Mutating a nanobody against a bacterial glyoxalase-family protein

The surface this nanobody covers is a stretch of beta strands and bordering loops, where aromatic and aliphatic side chains lie among serines, glutamines and acidic residues. It belongs to a bacterial glyoxalase/bleomycin resistance protein/dioxygenase.

Target sequence: MELGAFSVSLSVSNIEKSKVFYQKLGFEIVGGDQSQNWLILRNGDHSIGLFQGMFEGNIMTFNPGWSSKCQPLESYTDVRELLKEFEAQGVNIIQESISGESGPSSFSIKDPDGNSILIDQHV

Starting nanobody: QLQLVESGGGLVQAGGSMRLSCAASGSGSYYISGWHRQAPGKQRELVAAIFGLITFYDDSVKGRFTISRDNTKNTVYLQMNSLKVEDTAVYYCARDTLGEDGGKWYWGQGTQVTVSS

The two are predicted to dock like this:
Amino acid sequence: MELGAFSVSLSVSNIEKSKVFYQKLGFEIVGGDQSQNWLILRNGDHSIGLFQGMFEGNIMTFNPGWSSKCQPLESYTDVRELLKEFEAQGVNIIQESISGESGPSSFSIKDPDGNSILIDQHV
Amino acid sequence: QLQLVESGGGLVQAGGSMRLSCAASGSGSYYISGWHRQAPGKQRELVAAIFGLITFYDDSVKGRFTISRDNTKNTVYLQMNSLKVEDTAVYYCARDTLGEDGGKWYWGQGTQVTVSS
Repeated sequence: MELGAFSVSLSVSNIEKSKVFYQKLGFEIVGGDQSQNWLILRNGDHSIGLFQGMFEGNIMTFNPGWSSKCQPLESYTDVRELLKEFEAQGVNIIQESISGESGPSSFSIKDPDGNSILIDQHV
Repeated sequence: QLQLVESGGGLVQAGGSMRLSCAASGSGSYYISGWHRQAPGKQRELVAAIFGLITFYDDSVKGRFTISRDNTKNTVYLQMNSLKVEDTAVYYCARDTLGEDGGKWYWGQGTQVTVSS
């Protein structure tokens, strides 16, 4: 069972200040648009998202079918298989948007402390 | 190459409703989809966005606008209810792809929404 690429989607109050901070930690911009209030930063295989004013709380995000650099994988665990596995393990699914038998789909869960986890397949 | 085609704009009376559609064609995964608007003499501003299961709305449209996605049609919608004259603008859809090109914003051509009193 593989979850795909991992990132933390951070809710920030001032994206410019946050960008400068993470650049001091060696992160570089690899996506997004600051004028549109979001950025994706990466240091090696470590990705974070900065989102200004789009949600409250931070989100652990997994992307089935993507490598750590968001490149398509030839072999991966489909989000629908993950959903079934998690349900069989007794994980409570908070919200889901599953379309068809293949292709992009998403679901969300919370851990026992209420931390948000998003499983977001784009392939 | 990802191409975005917007539809659904036009003239509507205040208090009315309108649904914008943004159909995507071409190959490519995308990370976030959004609707932006630009009123005359103003900067383009984010109106709504969808990121996985998370939706965002600018305060000026909360409770009136709804963003949604249909992955089987590769289409993103903006349902606009209780329209006000202040909602008059050119509306653009946008998508960011975090694929092999390291992320690239794609914009639609824009569709005019005019709300008459």

Residues are numbered sequentially along each chain, without an antibody numbering scheme. Every structure and binding effect described here is computed rather than measured. Each mutant is made from, and compared with, the parent sequence, meaning the best design so far.

The first mutant pairs p.Ser29Asn in CDR1 with p.Trp105Phe in CDR3. Binder Ser29 touches target Trp66 and hydrogen-bonds to the His122 backbone, while binder Trp105 bonds to the target's Gly32 backbone and lies against Asp33, Gln36 and Trp38. The predicted complex is about as tight as before, so the parent sequence stays. Both hydrogen bonds disappear, but phenylalanine keeps most of the packing, which suggests that these bonds are dispensable here.

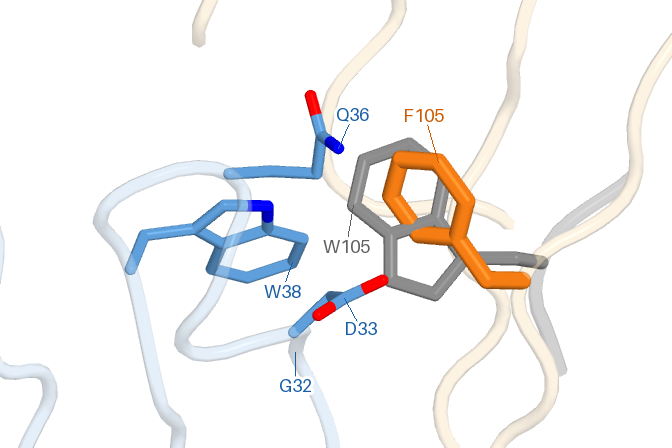
The p.Trp105Phe site, with the old side chain gray, the new one orange, and target Gly32, Asp33, Gln36 and Trp38 blue. In every panel, a dashed line is a polar contact in that particular model; only those that persist from model to model count as bonds in the text.

Next come p.Asp96Asn and p.Glu100Leu, both in CDR3. Binder Asp96 bonds to the target's Gly32 backbone and touches Trp38, and binder Glu100 rests on target Gln71. The pair is likely a setback and is dropped. No reliable binding pose emerges, so contacts cannot show which change matters, although each removes a negative charge.

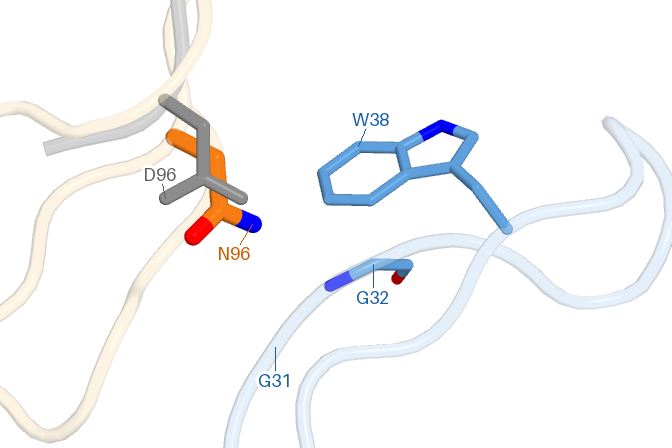
Binder p.Asp96Asn beside target Gly31, Gly32 and Trp38.

Mutations p.Asp96Tyr and p.Trp105Glu replace binder residues that both bond to target Gly32 and touch Trp38. This variant shows essentially no change in predicted affinity and is not kept. Binder Tyr96 retains the contact with target Trp38 and bonds to Gln36, while binder Glu105 sits near the like charge of target Asp33. A useful bond and an electrostatic penalty may be cancelling.

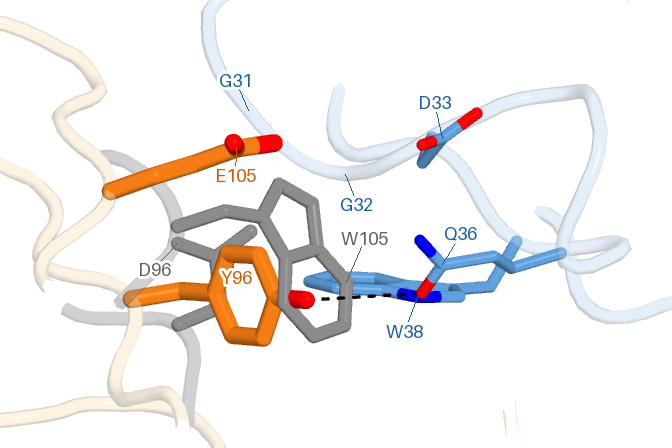
Binder p.Trp105Glu and p.Asp96Tyr with target Gly32, Asp33, Gln36 and Trp38.

Another mutant combines p.Phe51Gln in CDR2 with p.Glu100Thr. Binder Phe51 nestles against Ser9, Leu118 and Phe51 of the target, and binder Glu100 meets target Gln71. The computed call is weakened binding, and the parent sequence stands. The mutant cannot be placed with confidence. Putting a polar amide in a largely hydrophobic site is a plausible cause, though the mutations are not separated.

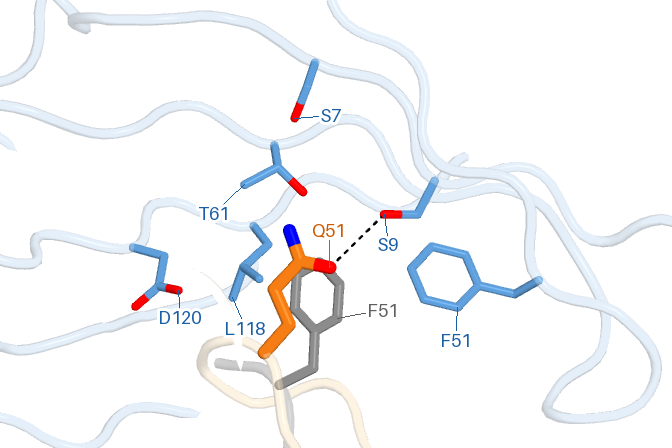
Binder p.Phe51Gln among target Ser9, Phe51, Thr61 and Leu118.

Now p.Ser29Asn is paired with p.Leu53Asn in CDR2. Binder Ser29 contacts target Trp66 and His122, while binder Leu53 lies across the target's strands at Gln95 to Ser97, Ser106 to Ser108, and Leu118. Should both mutations be made, recognition is expected to continue much as before, and neither is kept. Binder Asn29 again loses the bond to target His122, while binder Asn53 bonds to target Gln95, Ser106 and Ser108. These polar neighbors may repay lost packing with hydrogen bonds.

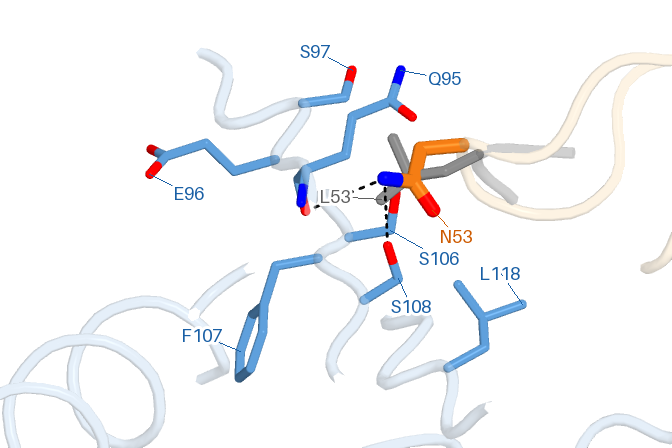
Binder p.Leu53Asn against target Gln95, Ser106, Ser108 and Leu118.

Consider p.Tyr31His with p.Asp96Asn. Binder Tyr31, in CDR1, presses on target Trp38, Ile40 and Trp66, and binder Asp96 contacts target Gly32 and Trp38. The complex is predicted to be looser than with the parent sequence, which remains. There is no dependable pose to inspect. Histidine may cover the hydrophobic patch poorly, but p.Asp96Asn also featured in an earlier loss and could be responsible.

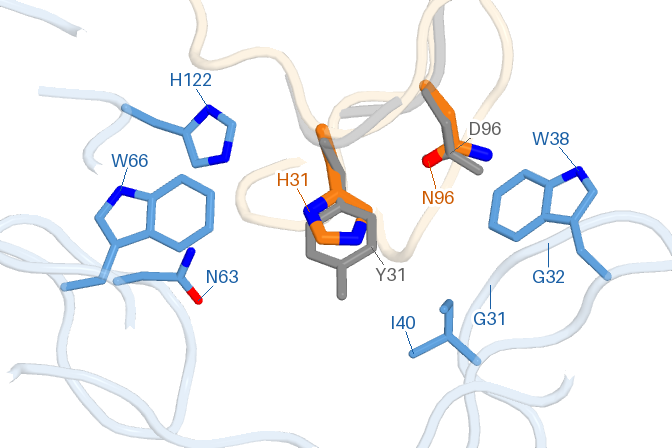
Binder p.Tyr31His and p.Asp96Asn near target Gly32, Trp38, Ile40 and Trp66.

Within CDR3, p.Leu98Asp accompanies p.Trp105Tyr. Binder Leu98 touches target Ile40 and Cys70, and binder Trp105 spans target Gly32, Asp33, Gln36 and Trp38. The prediction is a setback, so both are discarded. The bound arrangement is uncertain, but a carboxylate is costly to strip of water and may suit the leucine's nonpolar neighbors badly.

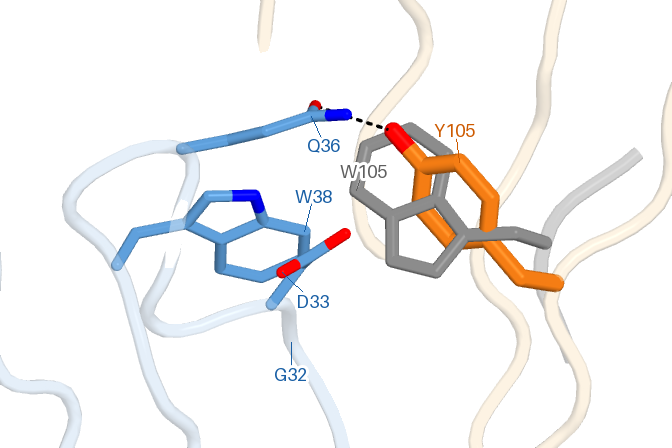
Binder p.Trp105Tyr beside target Gly32, Asp33, Gln36 and Trp38.

Within CDR1, p.Tyr30Phe accompanies p.Ile32Met. Binder Tyr30 bonds through its backbone to target His122, and binder Ile32 touches target Trp38. This variant shows a gain in predicted affinity and becomes the parent sequence. Binder Phe30 keeps the backbone bond, while binder Met32 reaches target Phe51 as well as Trp38, although some packing on target Trp66 and Ser9 is lost elsewhere. Long, flexible methionine may fit better between the aromatic rings, but neither mutation is tested alone.

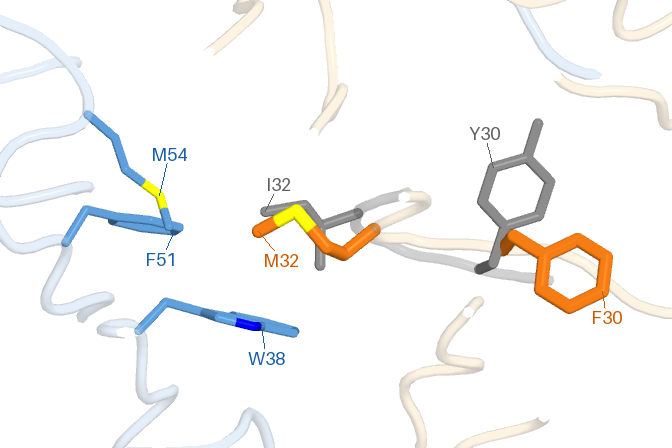
Binder p.Ile32Met and p.Tyr30Phe with target Trp38, Phe51 and Met54.

The following mutant carries p.Asp96Tyr and p.Trp105His. In the current parent sequence, binder Asp96 touches target Trp38, and binder Trp105 touches target Asp33, Gln36 and Trp38. The computed call is improved binding, and both are carried forward. Binder Tyr96 stays on target Trp38 and binder His105 keeps only target Asp33, while binder Ser29 gains a bond to target His122 as binder Phe30 loses its own. Tyrosine gave no gain alongside binder Glu105, so avoiding charge repulsion may matter, though CDR1 has also changed since then.

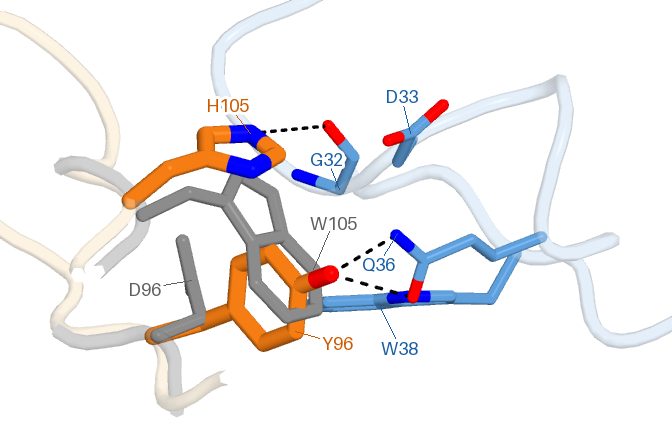
Binder p.Trp105His and p.Asp96Tyr facing target Gly32, Asp33, Gln36 and Trp38.

Next, p.Gly52Ser in CDR2 joins p.Tyr96Glu. Binder Gly52 only grazes target Ser106, Leu118 and Asp120, and binder Tyr96 leans on target Trp38. With these mutations, recognition is expected to improve, and the mutant becomes the parent sequence. Binder Ser52 bonds to target Ser106 and Asp120 and meets Leu118, while binder Glu96 bonds to target Gln36 and still touches Trp38. The new hydrogen bonds at either site, or both, could explain the gain.

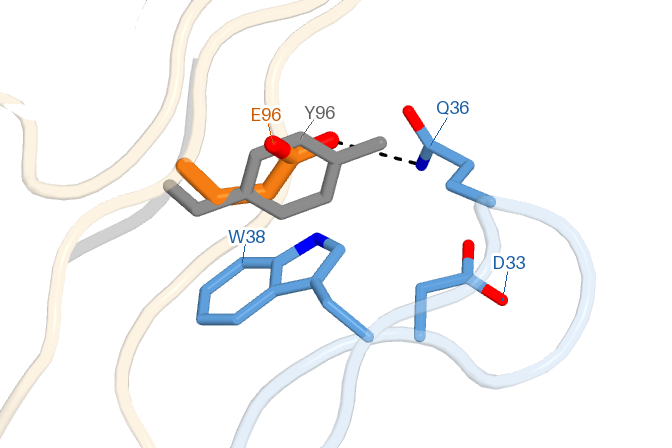
Binder p.Tyr96Glu near target Asp33, Gln36 and Trp38.

The reversal p.Glu96Tyr is tried with p.His105Thr. Binder Glu96 holds target Gln36 and Trp38, and binder His105 rests on target Gly32 and Asp33. The modelled complex is likely looser, so the parent sequence is retained. Binder Tyr96 bonds to the target's Gly32 backbone, but binder Thr105 scarcely reaches the target, and target Gln36 loses its bonds to binder position 96 and framework His36. A poorer hold on this target loop probably accounts for the loss.

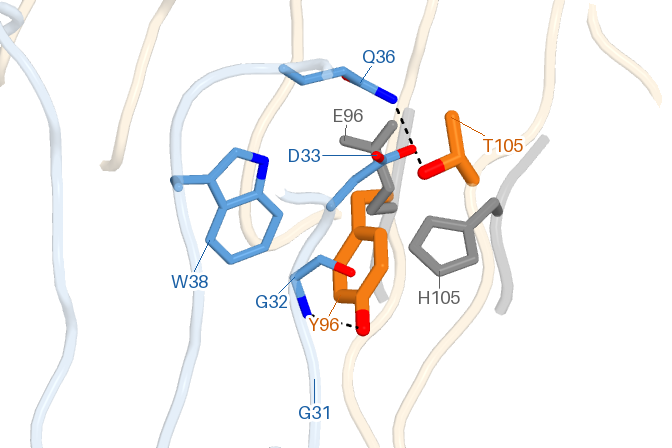
Binder p.Glu96Tyr and p.His105Thr with target Gly32, Asp33, Gln36 and Trp38.

Take p.Tyr31Thr together with p.Gly102Gln in CDR3. Binder Tyr31 now covers target Trp38, Ile40, Trp66 and His122, whereas binder Gly102 just brushes target Val30. The pair is likely a large setback and is rejected. Binder Thr31 keeps only target His122, and binder Gln102 settles against target Val30. That added contact seems too little to replace an aromatic ring's coverage of the hydrophobic patch.

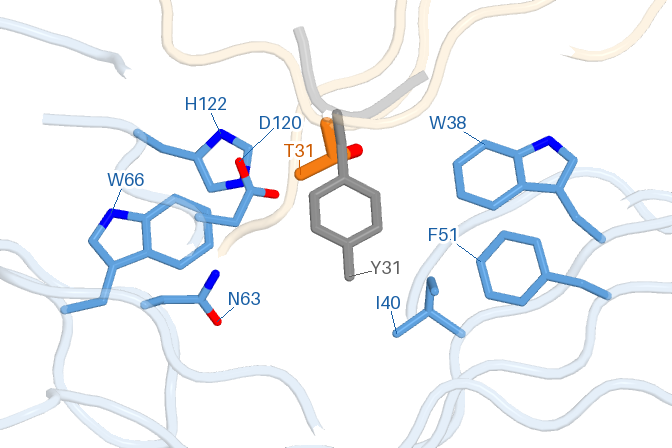
Binder p.Tyr31Thr among target Trp38, Ile40, Trp66 and His122.

Another pairing is p.Phe51Val with p.Glu100Asp. Binder Phe51 contacts target Ser9, Phe51, Phe55 and Leu118, and binder Glu100 bonds to target Gln71. The variant shows a large loss in predicted affinity and is set aside. Binder Asp100 preserves the bond, but binder Val51 reaches only target Phe51. Lost hydrophobic packing is the likelier cause, consistent with the earlier glutamine mutant.

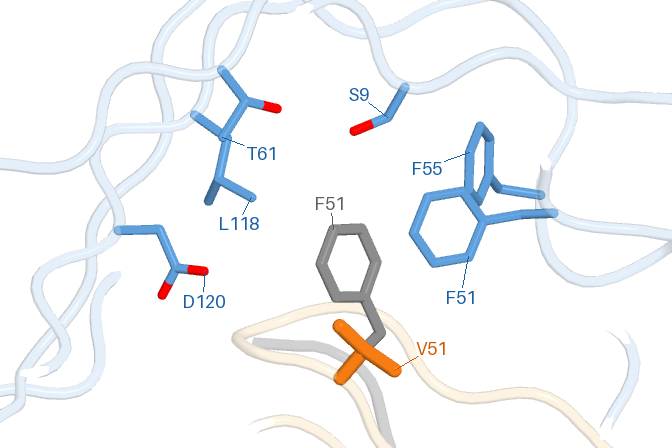
Binder p.Phe51Val facing target Ser9, Phe51, Phe55 and Leu118.

Mutation p.Ser29Gln comes with p.Ile54Leu in CDR2. Binder Ser29 touches target Pro104 and bonds to His122, and binder Ile54 lies on target Phe55. The computed call is greatly weakened binding, leaving the parent sequence in place. Binder Gln29 loses target Pro104 and bonds to the His122 backbone instead, while binder Leu54 still meets target Phe55. These modest shifts do not explain so large an effect.

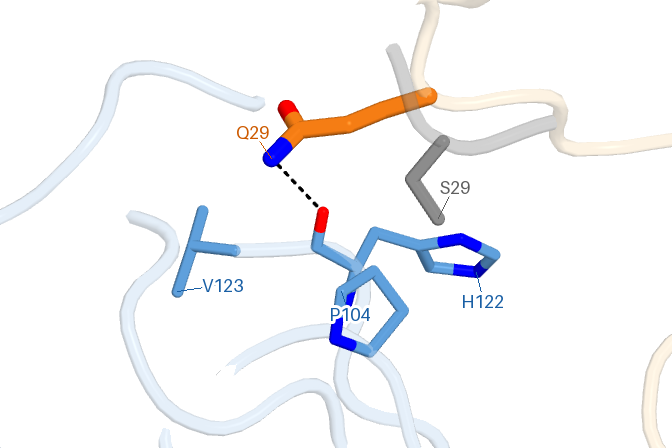
Binder p.Ser29Gln beside target Pro104, His122 and Val123.

Now consider p.Ser52Tyr and p.Gly102Asp. Binder Ser52 bonds to target Ser106 and Asp120, and binder Gly102 hardly meets target Val30. Should both be made, recognition is predicted to deteriorate sharply, so neither is adopted. No trustworthy pose results. Tyrosine may be too bulky for a site that accepts glycine and serine, though losing the flexible CDR3 glycine could also contribute.

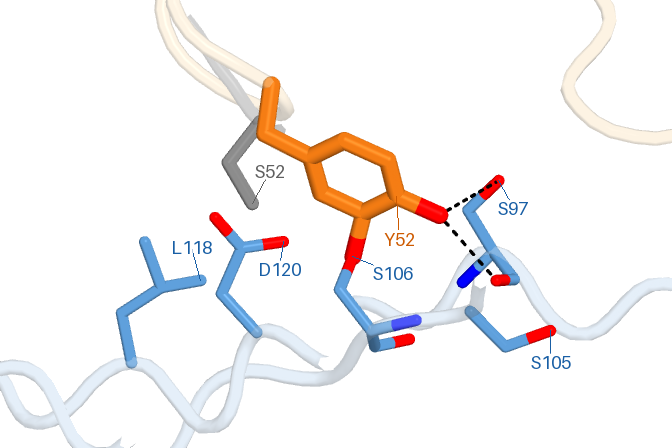
Binder p.Ser52Tyr with target Ser97, Ser106, Leu118 and Asp120.

In CDR1, p.Phe30Gln is combined with p.Met32Gly. Binder Phe30 only skims target His122, while binder Met32 lies against target Trp38, Phe51 and Met54. The complex is predicted to be far looser, and the parent sequence stays. Binder Gln30 makes a backbone bond to target His122, but binder Gly32 has no lasting contact, and binder Phe51 shifts its contacts toward the methionine's former partners. Removing that side chain probably leaves a hydrophobic gap.

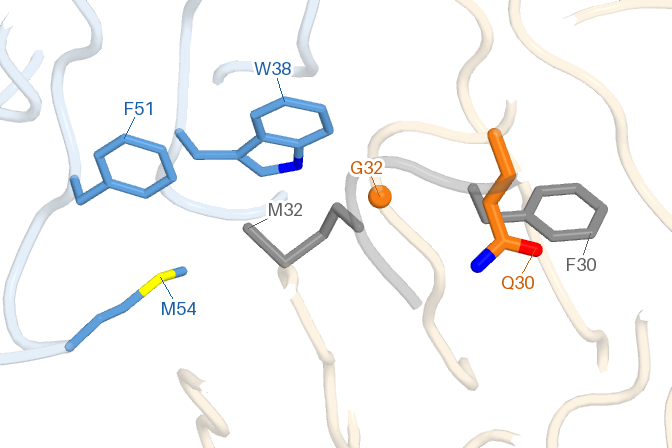
Binder p.Met32Gly and p.Phe30Gln near target Trp38, Phe51 and Met54.

Mutations p.Tyr31Phe and p.Phe51Met alter binder Tyr31, which covers target Trp38, Ile40, Trp66 and His122, and binder Phe51, which meets target Ser9, Phe51, Phe55 and Leu118. Together they are likely a setback and are not kept. Binder Phe31 trades target Trp66 for target Phe51, the only partner that binder Met51 retains. Hydrophobic character alone appears insufficient, with the ring at binder position 51, the tyrosine hydroxyl, or both contributing to the fit.

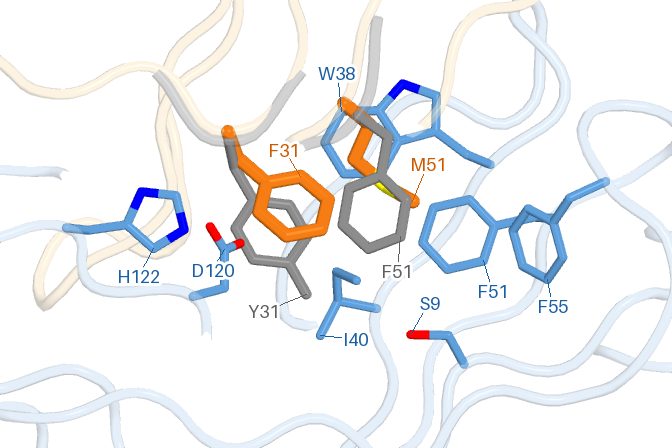
Binder p.Tyr31Phe and p.Phe51Met among target Ser9, Trp38, Ile40, Phe51, Phe55 and His122.

The best design overall carries p.Tyr30Phe, p.Ile32Met, p.Gly52Ser, p.Asp96Glu and p.Trp105His. It is predicted to bind far better than the starting nanobody, with a confidently modelled interface.

Final nanobody: QLQLVESGGGLVQAGGSMRLSCAASGSGSFYMSGWHRQAPGKQRELVAAIFSLITFYDDSVKGRFTISRDNTKNTVYLQMNSLKVEDTAVYYCARETLGEDGGKHYWGQGTQVTVSS

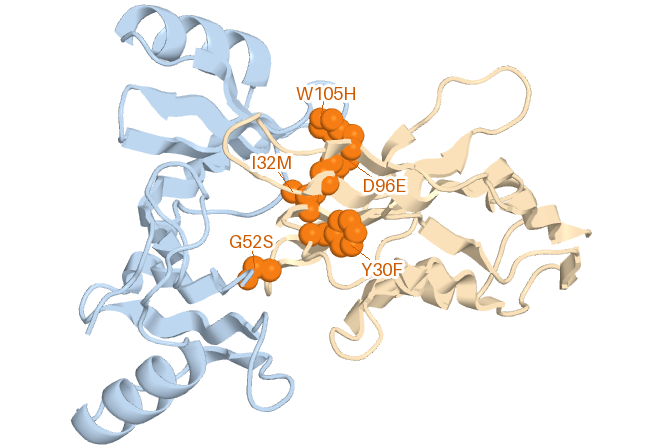
The whole final complex, with the target pale blue, the binder pale orange and side chains that differ from the start as orange spheres.

Because the mutations come in pairs, preferences at single positions are inferences. The predictions favor a hydrophobic center of binder Tyr31, Met32 and Phe51, large enough to cover target Trp38, Ile40, Phe51, Met54, Phe55, Trp66 and Leu118, with nonpolar binder Leu98 alongside. Around it they favor hydrogen-bonding side chains on the binder: a small serine at 52 for target Ser106 and Asp120, serine at 29 for target His122, and Glu96 with His36 for target Gln36. Binder position 53 appears to accept either leucine or asparagine, and position 105 does not need tryptophan, with histidine serving beside target Asp33.

The predictions argue against shrinking binder positions 31, 32 or 51, crowding 52, or placing a charge at 98. They also suggest caution with asparagine at 96, an acid at 105, and replacements for binder Ile54, Glu100 or Gly102, since every mutant that changes one of those three is predicted to bind more weakly.